Mutating a nanobody against pimeloyl-ACP methyl ester carboxylesterase

The starting design was a 122-residue nanobody (VHH) modelled against a largely helical patch of pimeloyl-ACP methyl ester carboxylesterase from Actinomycetota. All structures here, and every verdict on whether a mutation helped binding, came from computation rather than measurement.

Target sequence: MTQGAYAAVNGIDLYYEIHGAEHPGPPLIMLHGGAYTFHLSFGAVLGSLSAERKVIGVELQGHGHTADSDRPFTIRQCAEDVITLLDQLNIDQADFFGFSLGGLTATEVAVRAPERVRRLVLAASHFGRTRSVAYYSEITDVQLDSPRMPTEEQGAAMIRAYTEVAPNPDGFYEFVPKAQSEVHDFEGWSNEQLARLTMPILIIIGDTDFVRLEHAVDMKQSVPNAQLAILPGTTHLEVIRPDLVLPMVSAFLAQ

Starting nanobody: QVQLVESGGALVQPGGSLRLSCAASGFTFEISSDRWYRQAPGKEREWVAGIDKVVNLISYEDSVEGRFTISRDDARNTVYLQMNSLKPEDTAVYYCTKEELDFPTFGVTKYWGQGTQVTVSS

Folding the sequences together gives this model.
Amino acid sequence: MTQGAYAAVNGIDLYYEIHGAEHPGPPLIMLHGGAYTFHLSFGAVLGSLSAERKVIGVELQGHGHTADSDRPFTIRQCAEDVITLLDQLNIDQADFFGFSLGGLTATEVAVRAPERVRRLVLAASHFGRTRSVAYYSEITDVQLDSPRMPTEEQGAAMIRAYTEVAPNPDGFYEFVPKAQSEVHDFEGWSNEQLARLTMPILIIIGDTDFVRLEHAVDMKQSVPNAQLAILPGTTHLEVIRPDLVLPMVSAFLAQ
Amino acid sequence: QVQLVESGGALVQPGGSLRLSCAASGFTFEISSDRWYRQAPGKEREWVAGIDKVVNLISYEDSVEGRFTISRDDARNTVYLQMNSLKPEDTAVYYCTKEELDFPTFGVTKYWGQGTQVTVSS
Repeated sequence: MTQGAYAAVNGIDLYYEIHGAEHPGPPLIMLHGGAYTFHLSFGAVLGSLSAERKVIGVELQGHGHTADSDRPFTIRQCAEDVITLLDQLNIDQADFFGFSLGGLTATEVAVRAPERVRRLVLAASHFGRTRSVAYYSEITDVQLDSPRMPTEEQGAAMIRAYTEVAPNPDGFYEFVPKAQSEVHDFEGWSNEQLARLTMPILIIIGDTDFVRLEHAVDMKQSVPNAQLAILPGTTHLEVIRPDLVLPMVSAFLAQ
Repeated sequence: QVQLVESGGALVQPGGSLRLSCAASGFTFEISSDRWYRQAPGKEREWVAGIDKVVNLISYEDSVEGRFTISRDDARNTVYLQMNSLKPEDTAVYYCTKEELDFPTFGVTKYWGQGTQVTVSS
């Protein structure tokens, strides 16, 4: 059946999967969340999306099948890896669907190479720490143990998915701090950079995400061509819910 | 706050056996990885064995594989290291560690015990 492949990009062997390869038109590049695999992030929607279009799932440095390396883990480097992959696959332009870390990566691709991005879907992502509207509050969520934060069961799922496929199954606890630190401390983009993102963008966030709703509104207002969907009763890690996401993402990407 | 207390270190003859215990208190997570390290006089600490609670992944340093067995008792929140066929080279202070995933931040916190002395000599 469809199996993954590796591409030698920028000094690592980047894992990717192609689904729905028979479908014409620009592929949909799907980029997972931090500490997640491609299938853990998108498994619930993959079948439906790939039934109608070509999908390319990528596992970023240190995630899933893609080994970590001595190379620093950064959003910029992840974006360079994705751009290099597009070059090697002869893909001039694609749609992007990024979840959390994957959203940061997709936005960085759009900033660095806007001509490569036709439409951009950002789920449970943020525009960084330098925004005047903060995306995160240590006090209200972490210190008060709020229901916005991930559960133990969700953490266990991350470890299980990683261990099943990772080249170093014992490496989760050593790698995760790198990814968490980069995502948590990401500075973001200038207003000038964001104003240049003229491609259509769909921003999706759950109403109980630890990423603040006020920040999601700021994201929408900082780019010229964005729509915002706020999903009821939905936390950060639950955002890729088929019942709500499939209809709106499919309609958005069909245009 | 998690605290780790090792016990069971002793003086034994070559070929003997010991069972080390590492009791954890003050906090309990379902998401953790437990490890044993050892440090011989004048040497750096070296990893000995590990066990991951979620996936039950067990691993050993090459020189102890087949002789040492790591296990855990979840009800007592205790990790054990059964050491058989002990050699003088196994003489060291043995430390247990616990690495826990901090759900709010997805960061990893590592805790260390204070160590228990194992001495293998005739």

Numbering runs sequentially along each chain and follows no antibody scheme. In CDR1, the binder's Ile31 lay against target Gly155, Ala156, Ile159 and Tyr173, while its Arg35 formed a salt bridge with target Asp170. In CDR2, Asp52 hydrogen-bonded to target Tyr173, and Val54 and Val55 rested along the helix carrying Arg160. CDR3 placed Phe103 against target Thr151, Glu152 and Gly155, and Phe106 against Pro150, Met158 and Gln180. Every mutation below is in the binder, and each variant was compared with its parent, the best design up to that point.

1. Ser32→Arg/Phe106→Asp gave a far poorer predicted binder and was dropped. In the parent, Ser32 only grazed target Tyr173, whereas Phe106 sat against Pro150, Met158 and Gln180. The variant could not be placed reliably. Putting a carboxylate on that largely nonpolar patch was plausibly costly, though the bulky arginine may have contributed.

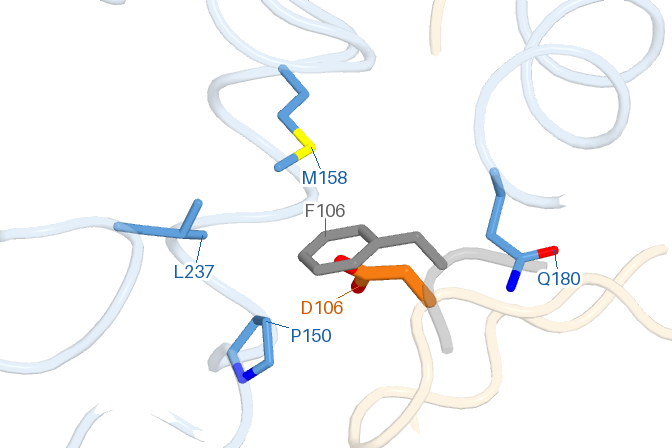
Phe106→Asp overlaid on the parent's pose beside target Pro150, Met158, Gln180 and Leu237, with the old side chain gray, the new one orange and target residues blue. Here and below, any dashes link polar atoms that lie close in one sampled model; the text counts only contacts that most of the models share.

2. With Val54→Met, predicted affinity was lower, so valine stayed. It had nestled against target Ala156, Ile159 and Arg160, and the methionine variant had no dependable binding mode. A longer, more flexible side chain may not fit so close to the helix.

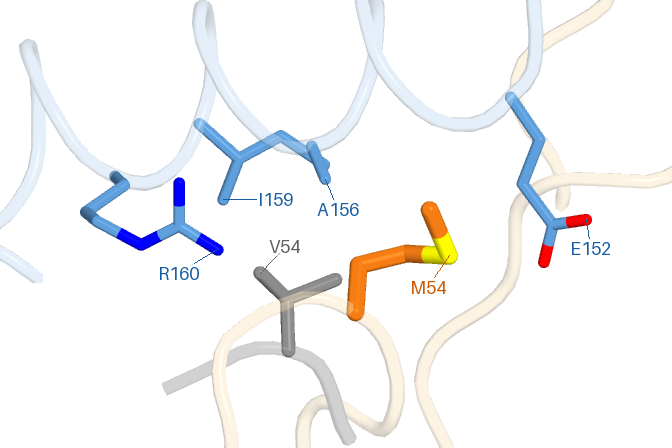
Val54→Met with target Glu152, Ala156, Ile159 and Arg160.

3. Ile31→Leu/Phe106→Trp was expected to help, and this variant became the parent. Leu31 kept target Gly155, Ala156 and Ile159 while exchanging Tyr173 for Glu152. Trp106 retained the phenylalanine's partners and added Gly155. Elsewhere, binder Leu57 lost touch with target Asp170. A broader ring or a differently branched aliphatic side chain could each have improved the fit, but neither was tested alone.

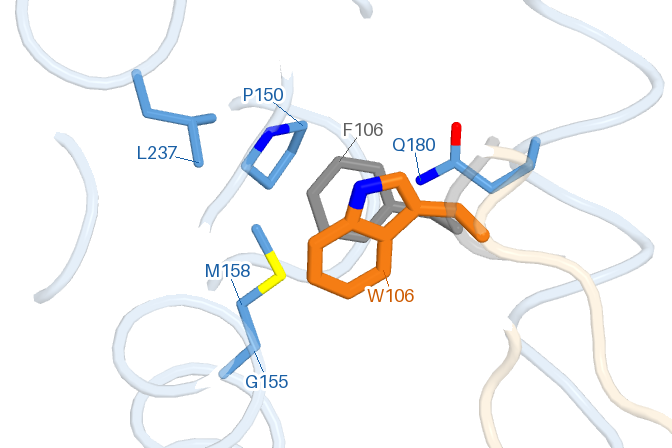
Phe106→Trp among target Pro150, Gly155, Met158, Gln180 and Leu237.

4. Glu30→Arg/Leu31→Ile lowered predicted affinity and was not kept. Both parent residues had touched target Glu152. An arginine might seem a natural partner for that acid, but the model settled on no reliable arrangement. Since the variant also undid the leucine substitution, the loss cannot be assigned to either position.

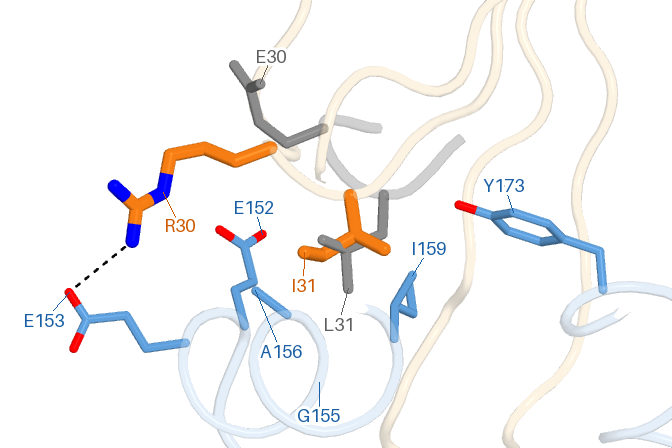
Glu30→Arg/Leu31→Ile near target Glu152, Gly155, Ala156 and Ile159.

5. Ser59→Asp/Phe103→Gly left predicted affinity about the same, and the parent was retained. Ser59's hydrogen bond to target Asp170 gave way to two neighbouring negative charges. Phe103 had leaned on target Thr151 and Glu152, while glycine only brushed Pro150. Binder Trp106 also traded target Gly155 for Leu237. Both mutations look unfavorable, and the contacts do not explain why they were tolerated.

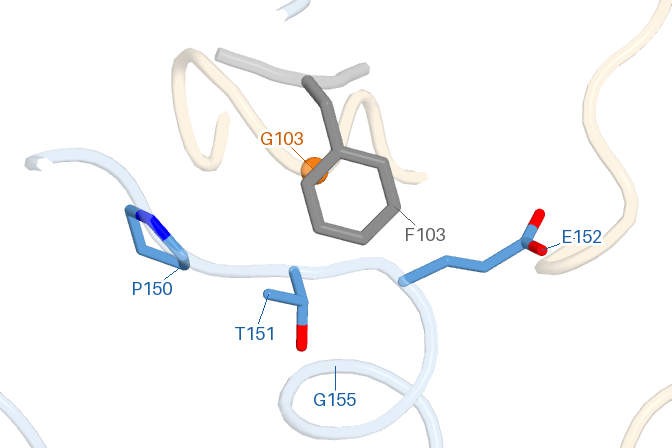
Phe103→Gly beside target Pro150, Thr151, Glu152 and Gly155.

6. Leu31→Tyr was expected to hurt badly and was discarded. Leucine had fitted against target Glu152, Gly155, Ala156 and Ile159, but no convincing complex emerged with tyrosine. Glycine and alanine let a partner approach a helix closely, which probably left too little room for a large, rigid ring.

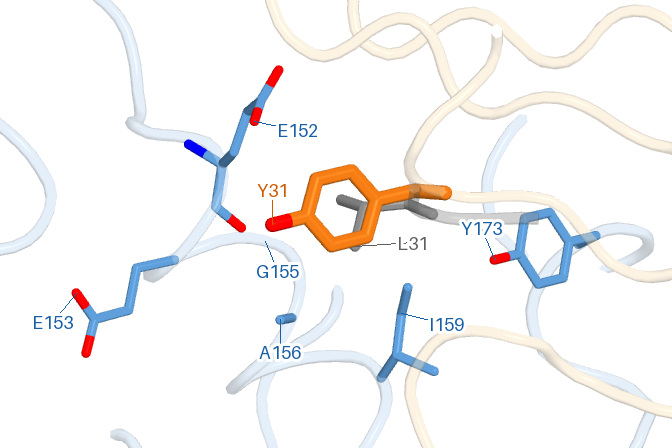
Leu31→Tyr with target Glu152, Gly155, Ala156, Ile159 and Tyr173.

7. Val55→Thr produced a far better predicted binder and was carried forward. Threonine touched the same target residues as valine, Arg160 and Thr163. Farther away, binder Phe103 gained target Pro150 and lost Glu152, and binder Trp106 lost Gly155. Threonine keeps valine's shape but replaces a methyl with a hydroxyl, which may suit these polar neighbours. No new hydrogen bond appeared, however, and the contacts do not account for so large a gain.

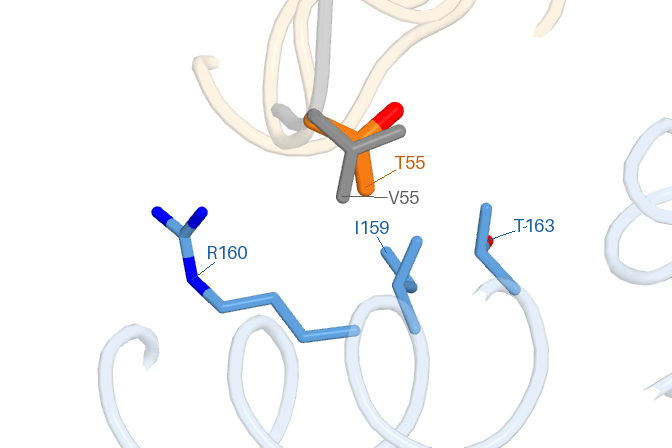
Val55→Thr next to target Ile159, Arg160 and Thr163.

8. Predicted affinity was lower for Glu30→Ile/Glu99→Asn, leaving the parent in place. Position 30 still touched target Glu152, and position 99 still touched Tyr173. Asparagine removed a negative charge near target Glu174, which gained a salt bridge with binder Lys110, and binder Phe103 regained Glu152. These changes look favorable, so the contacts leave the decline unexplained.

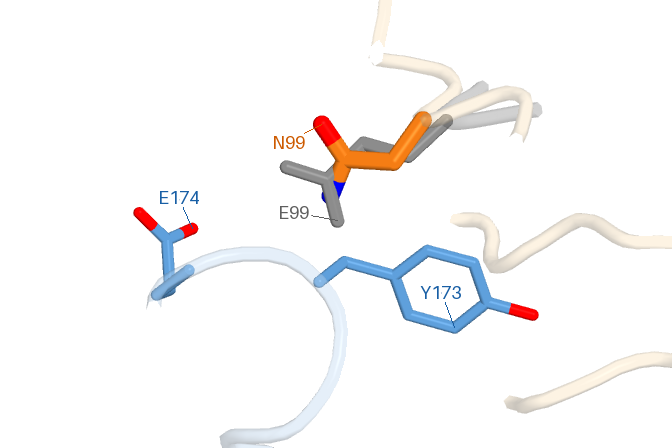
Glu99→Asn with target Tyr173 and Glu174.

9. Ser33→Ile made little difference to predicted affinity and was not adopted. Serine had contacted target Tyr173, and isoleucine reached Asp170 as well. There was evidently room for a larger side chain, but laying hydrocarbon against a charged residue may offer little reward.

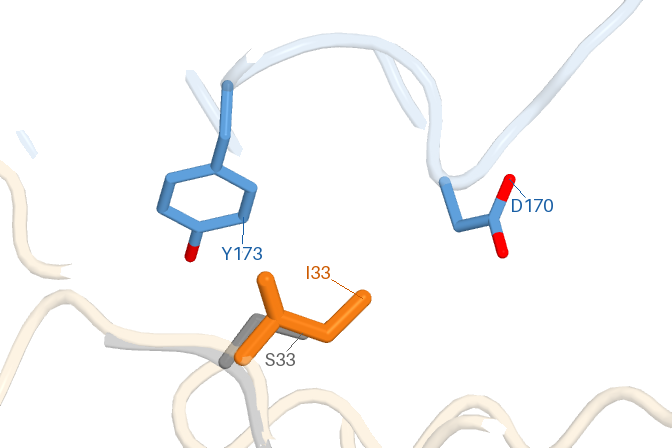
Ser33→Ile beside target Asp170 and Tyr173.

10. Leu101→Lys/Phe103→Pro was a much poorer predicted binder and was set aside. Leu101 had lightly touched target Ile159, Phe172, Tyr173 and Val176, while Phe103 lay against Pro150, Gly155 and Met158. The variant's placement was uncertain. Lysine would bring a charge toward a hydrophobic cluster, and proline could distort CDR3 while removing an aromatic surface, so either might have been responsible.

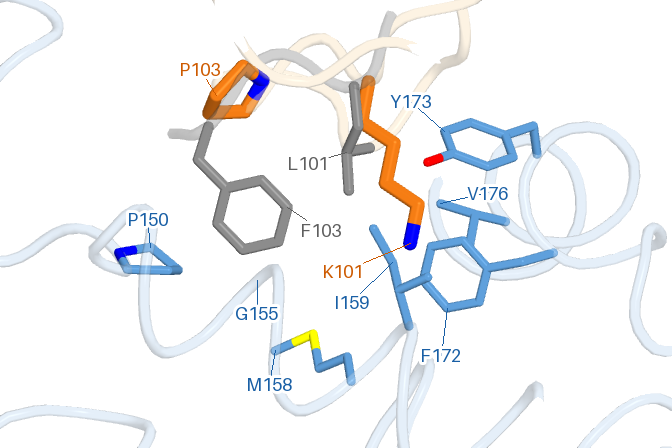
Leu101→Lys/Phe103→Pro overlaid on the parent's pose, with target Pro150, Met158, Ile159, Phe172, Tyr173 and Val176.

11. Leu31→Thr/Ser32→Gln sharply lowered predicted affinity and was also rejected. In the parent, Leu31 covered the target helix around Gly155 and Ala156, and Ser32 made a backbone hydrogen bond with target Tyr173. The variant gave no trustworthy complex to compare. A smaller, more polar residue at 31 probably covers that helix less well, although an effect of glutamine cannot be excluded.

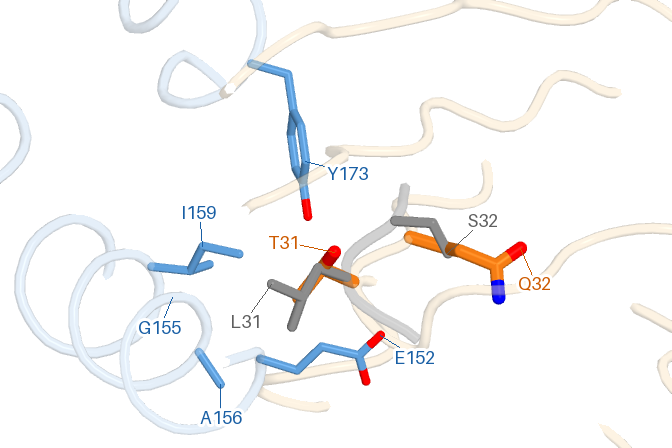
Leu31→Thr/Ser32→Gln near target Glu152, Gly155, Ala156, Ile159 and Tyr173.

12. With Leu57→Tyr/Phe103→Leu, predicted affinity was higher, and both mutations entered the parent. Leu57 had touched only target Pro169, whereas tyrosine spanned Thr163, Pro169 and Asp170. Leu103 kept target Pro150 and Gly155, giving up Met158 for Thr151 and Glu152. Binder Thr55 also gained target Ile159, and binder Pro104 gained Val142. Aromatic rings often sit well against proline, which offers one explanation, but the rearranged CDR3 contacts may have mattered as much.

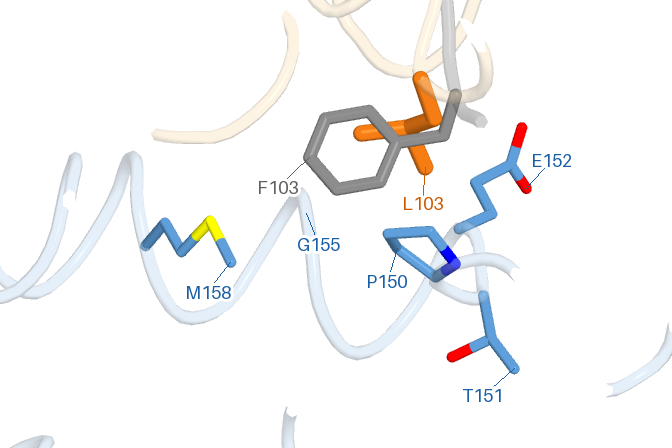
Phe103→Leu among target Pro150, Thr151, Glu152, Gly155 and Met158.

13. Ser32→Tyr/Ser33→Gly was expected to be roughly neutral, so the parent stood. The backbone hydrogen bond between position 32 and target Tyr173 survived, while Gly33 scarcely reached the tyrosine that serine had rested on. Binder Arg35 gained a salt bridge with target Asp170, and binder Leu103 lost Gly155. An interaction made through backbone may explain why position 32 could accept such a different side chain here.

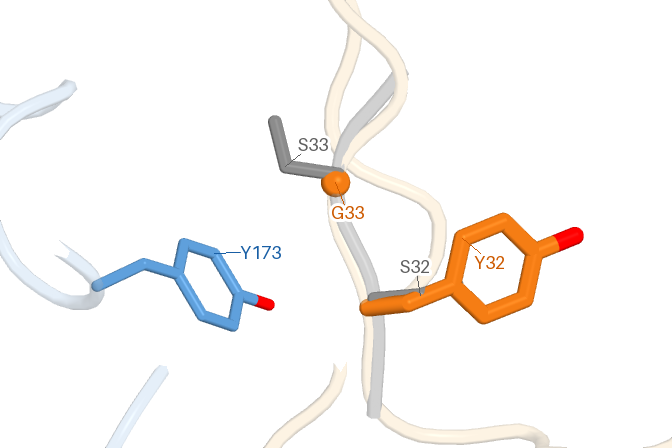
Ser32→Tyr/Ser33→Gly with target Tyr173.

14. Predicted affinity was far lower with Glu30→Met/Tyr57→Glu, which was not kept. Met30 still touched target Glu152, but Glu57 held only Thr163, losing Pro169 and Asp170. Binder Pro104 also lost target Val142. Removing the ring and placing an acid near Asp170 is a plausible cause, though methionine's share was not tested separately.

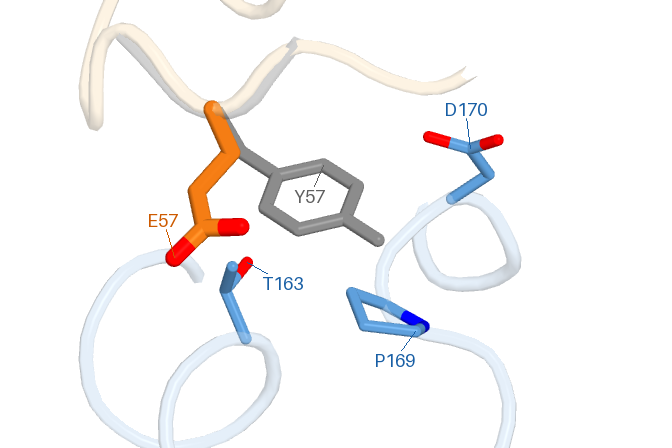
Tyr57→Glu beside target Thr163, Pro169 and Asp170.

15. Phe29→Ser/Glu30→Ile/Ser33→Ile/Glu99→Asn made a better predicted binder and became the parent. Phe29 had lacked a consistent target contact, and serine just skimmed Glu152, which position 30 continued to touch. Ile33 added target Asp170 to Tyr173. Asn99 kept Tyr173 and hydrogen-bonded to target Glu174, which also gained a salt bridge with binder Arg35. On an earlier parent, three of these mutations had been unfavorable as a pair (variant 8) or neutral alone (variant 9). The difference could reflect Ser29, the combination or the changed parent.

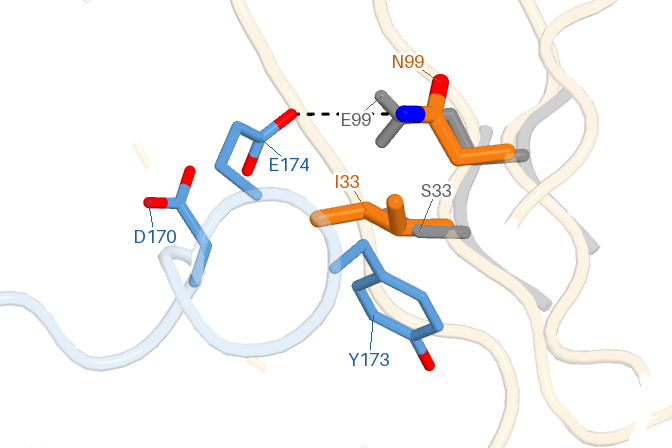
Ser33→Ile/Glu99→Asn with target Asp170, Tyr173 and Glu174.

16. Ile58→Thr left predicted affinity essentially unchanged and was not retained. Neither side chain made a lasting contact with the target, which probably explains the indifference.

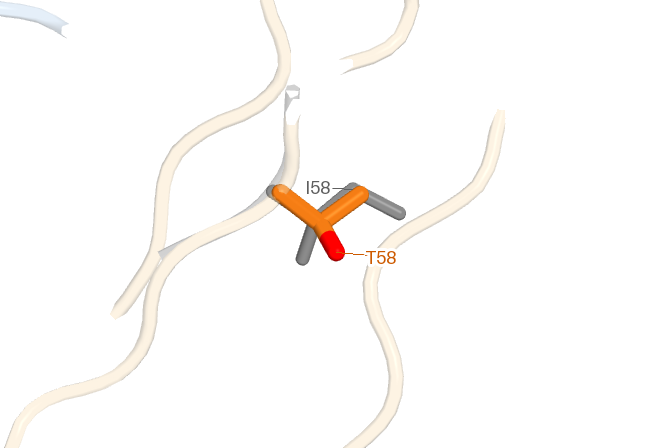
Ile58→Thr, with no target residue near enough to be drawn.

The best design overall was variant 15, a far better predicted binder than the start, with a confidently modelled interface. It carried Phe29→Ser/Glu30→Ile/Ile31→Leu/Ser33→Ile/Val55→Thr/Leu57→Tyr/Glu99→Asn/Phe103→Leu/Phe106→Trp.

Final nanobody: QVQLVESGGALVQPGGSLRLSCAASGFTSILSIDRWYRQAPGKEREWVAGIDKVTNYISYEDSVEGRFTISRDDARNTVYLQMNSLKPEDTAVYYCTKNELDLPTWGVTKYWGQGTQVTVSS

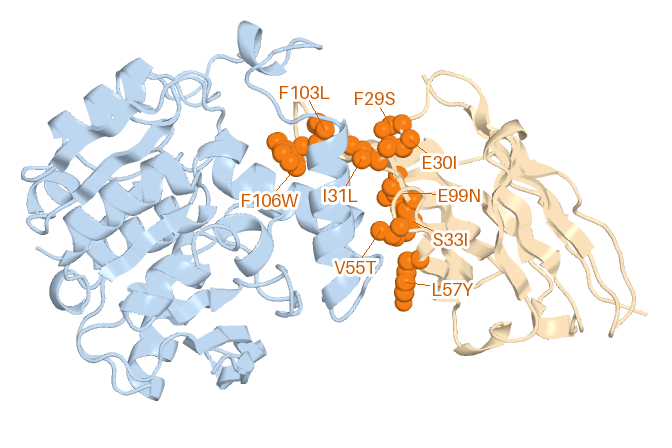
The whole final complex, with the target pale blue, the binder pale orange and side chains that differ from the start shown as orange spheres.

For this target, the predictions favor modestly sized side chains along the helix that carries Gly155 through Thr163: leucine at binder position 31, valine at 54 and threonine at 55. That threonine was the only gain traced to a single mutation. On either side they favor aromatic rings, with Tyr57 over target Pro169 and Trp106 against Pro150 and Met158, supported by nonpolar residues at binder positions 101 and 103. Those preferences rest on paired mutations and are less certain.

Target Tyr173 was the hub of the final model, hydrogen-bonded to binder Ser32 and Asp52 and surrounded by Ile33, Asn99 and Val108. The nearby target acids, Asp170 and Glu174, were met by positive or neutral hydrogen-bond donors in binder Arg35, Ser59 and Asn99. Binder positions 33 and 58 appeared permissive.

The predictions argue most directly against tyrosine at binder position 31 and methionine at 54. With the caution due to combined mutations, they also disfavor a small polar residue at 31, acids at 57 or 106, and lysine at 101 together with proline at 103.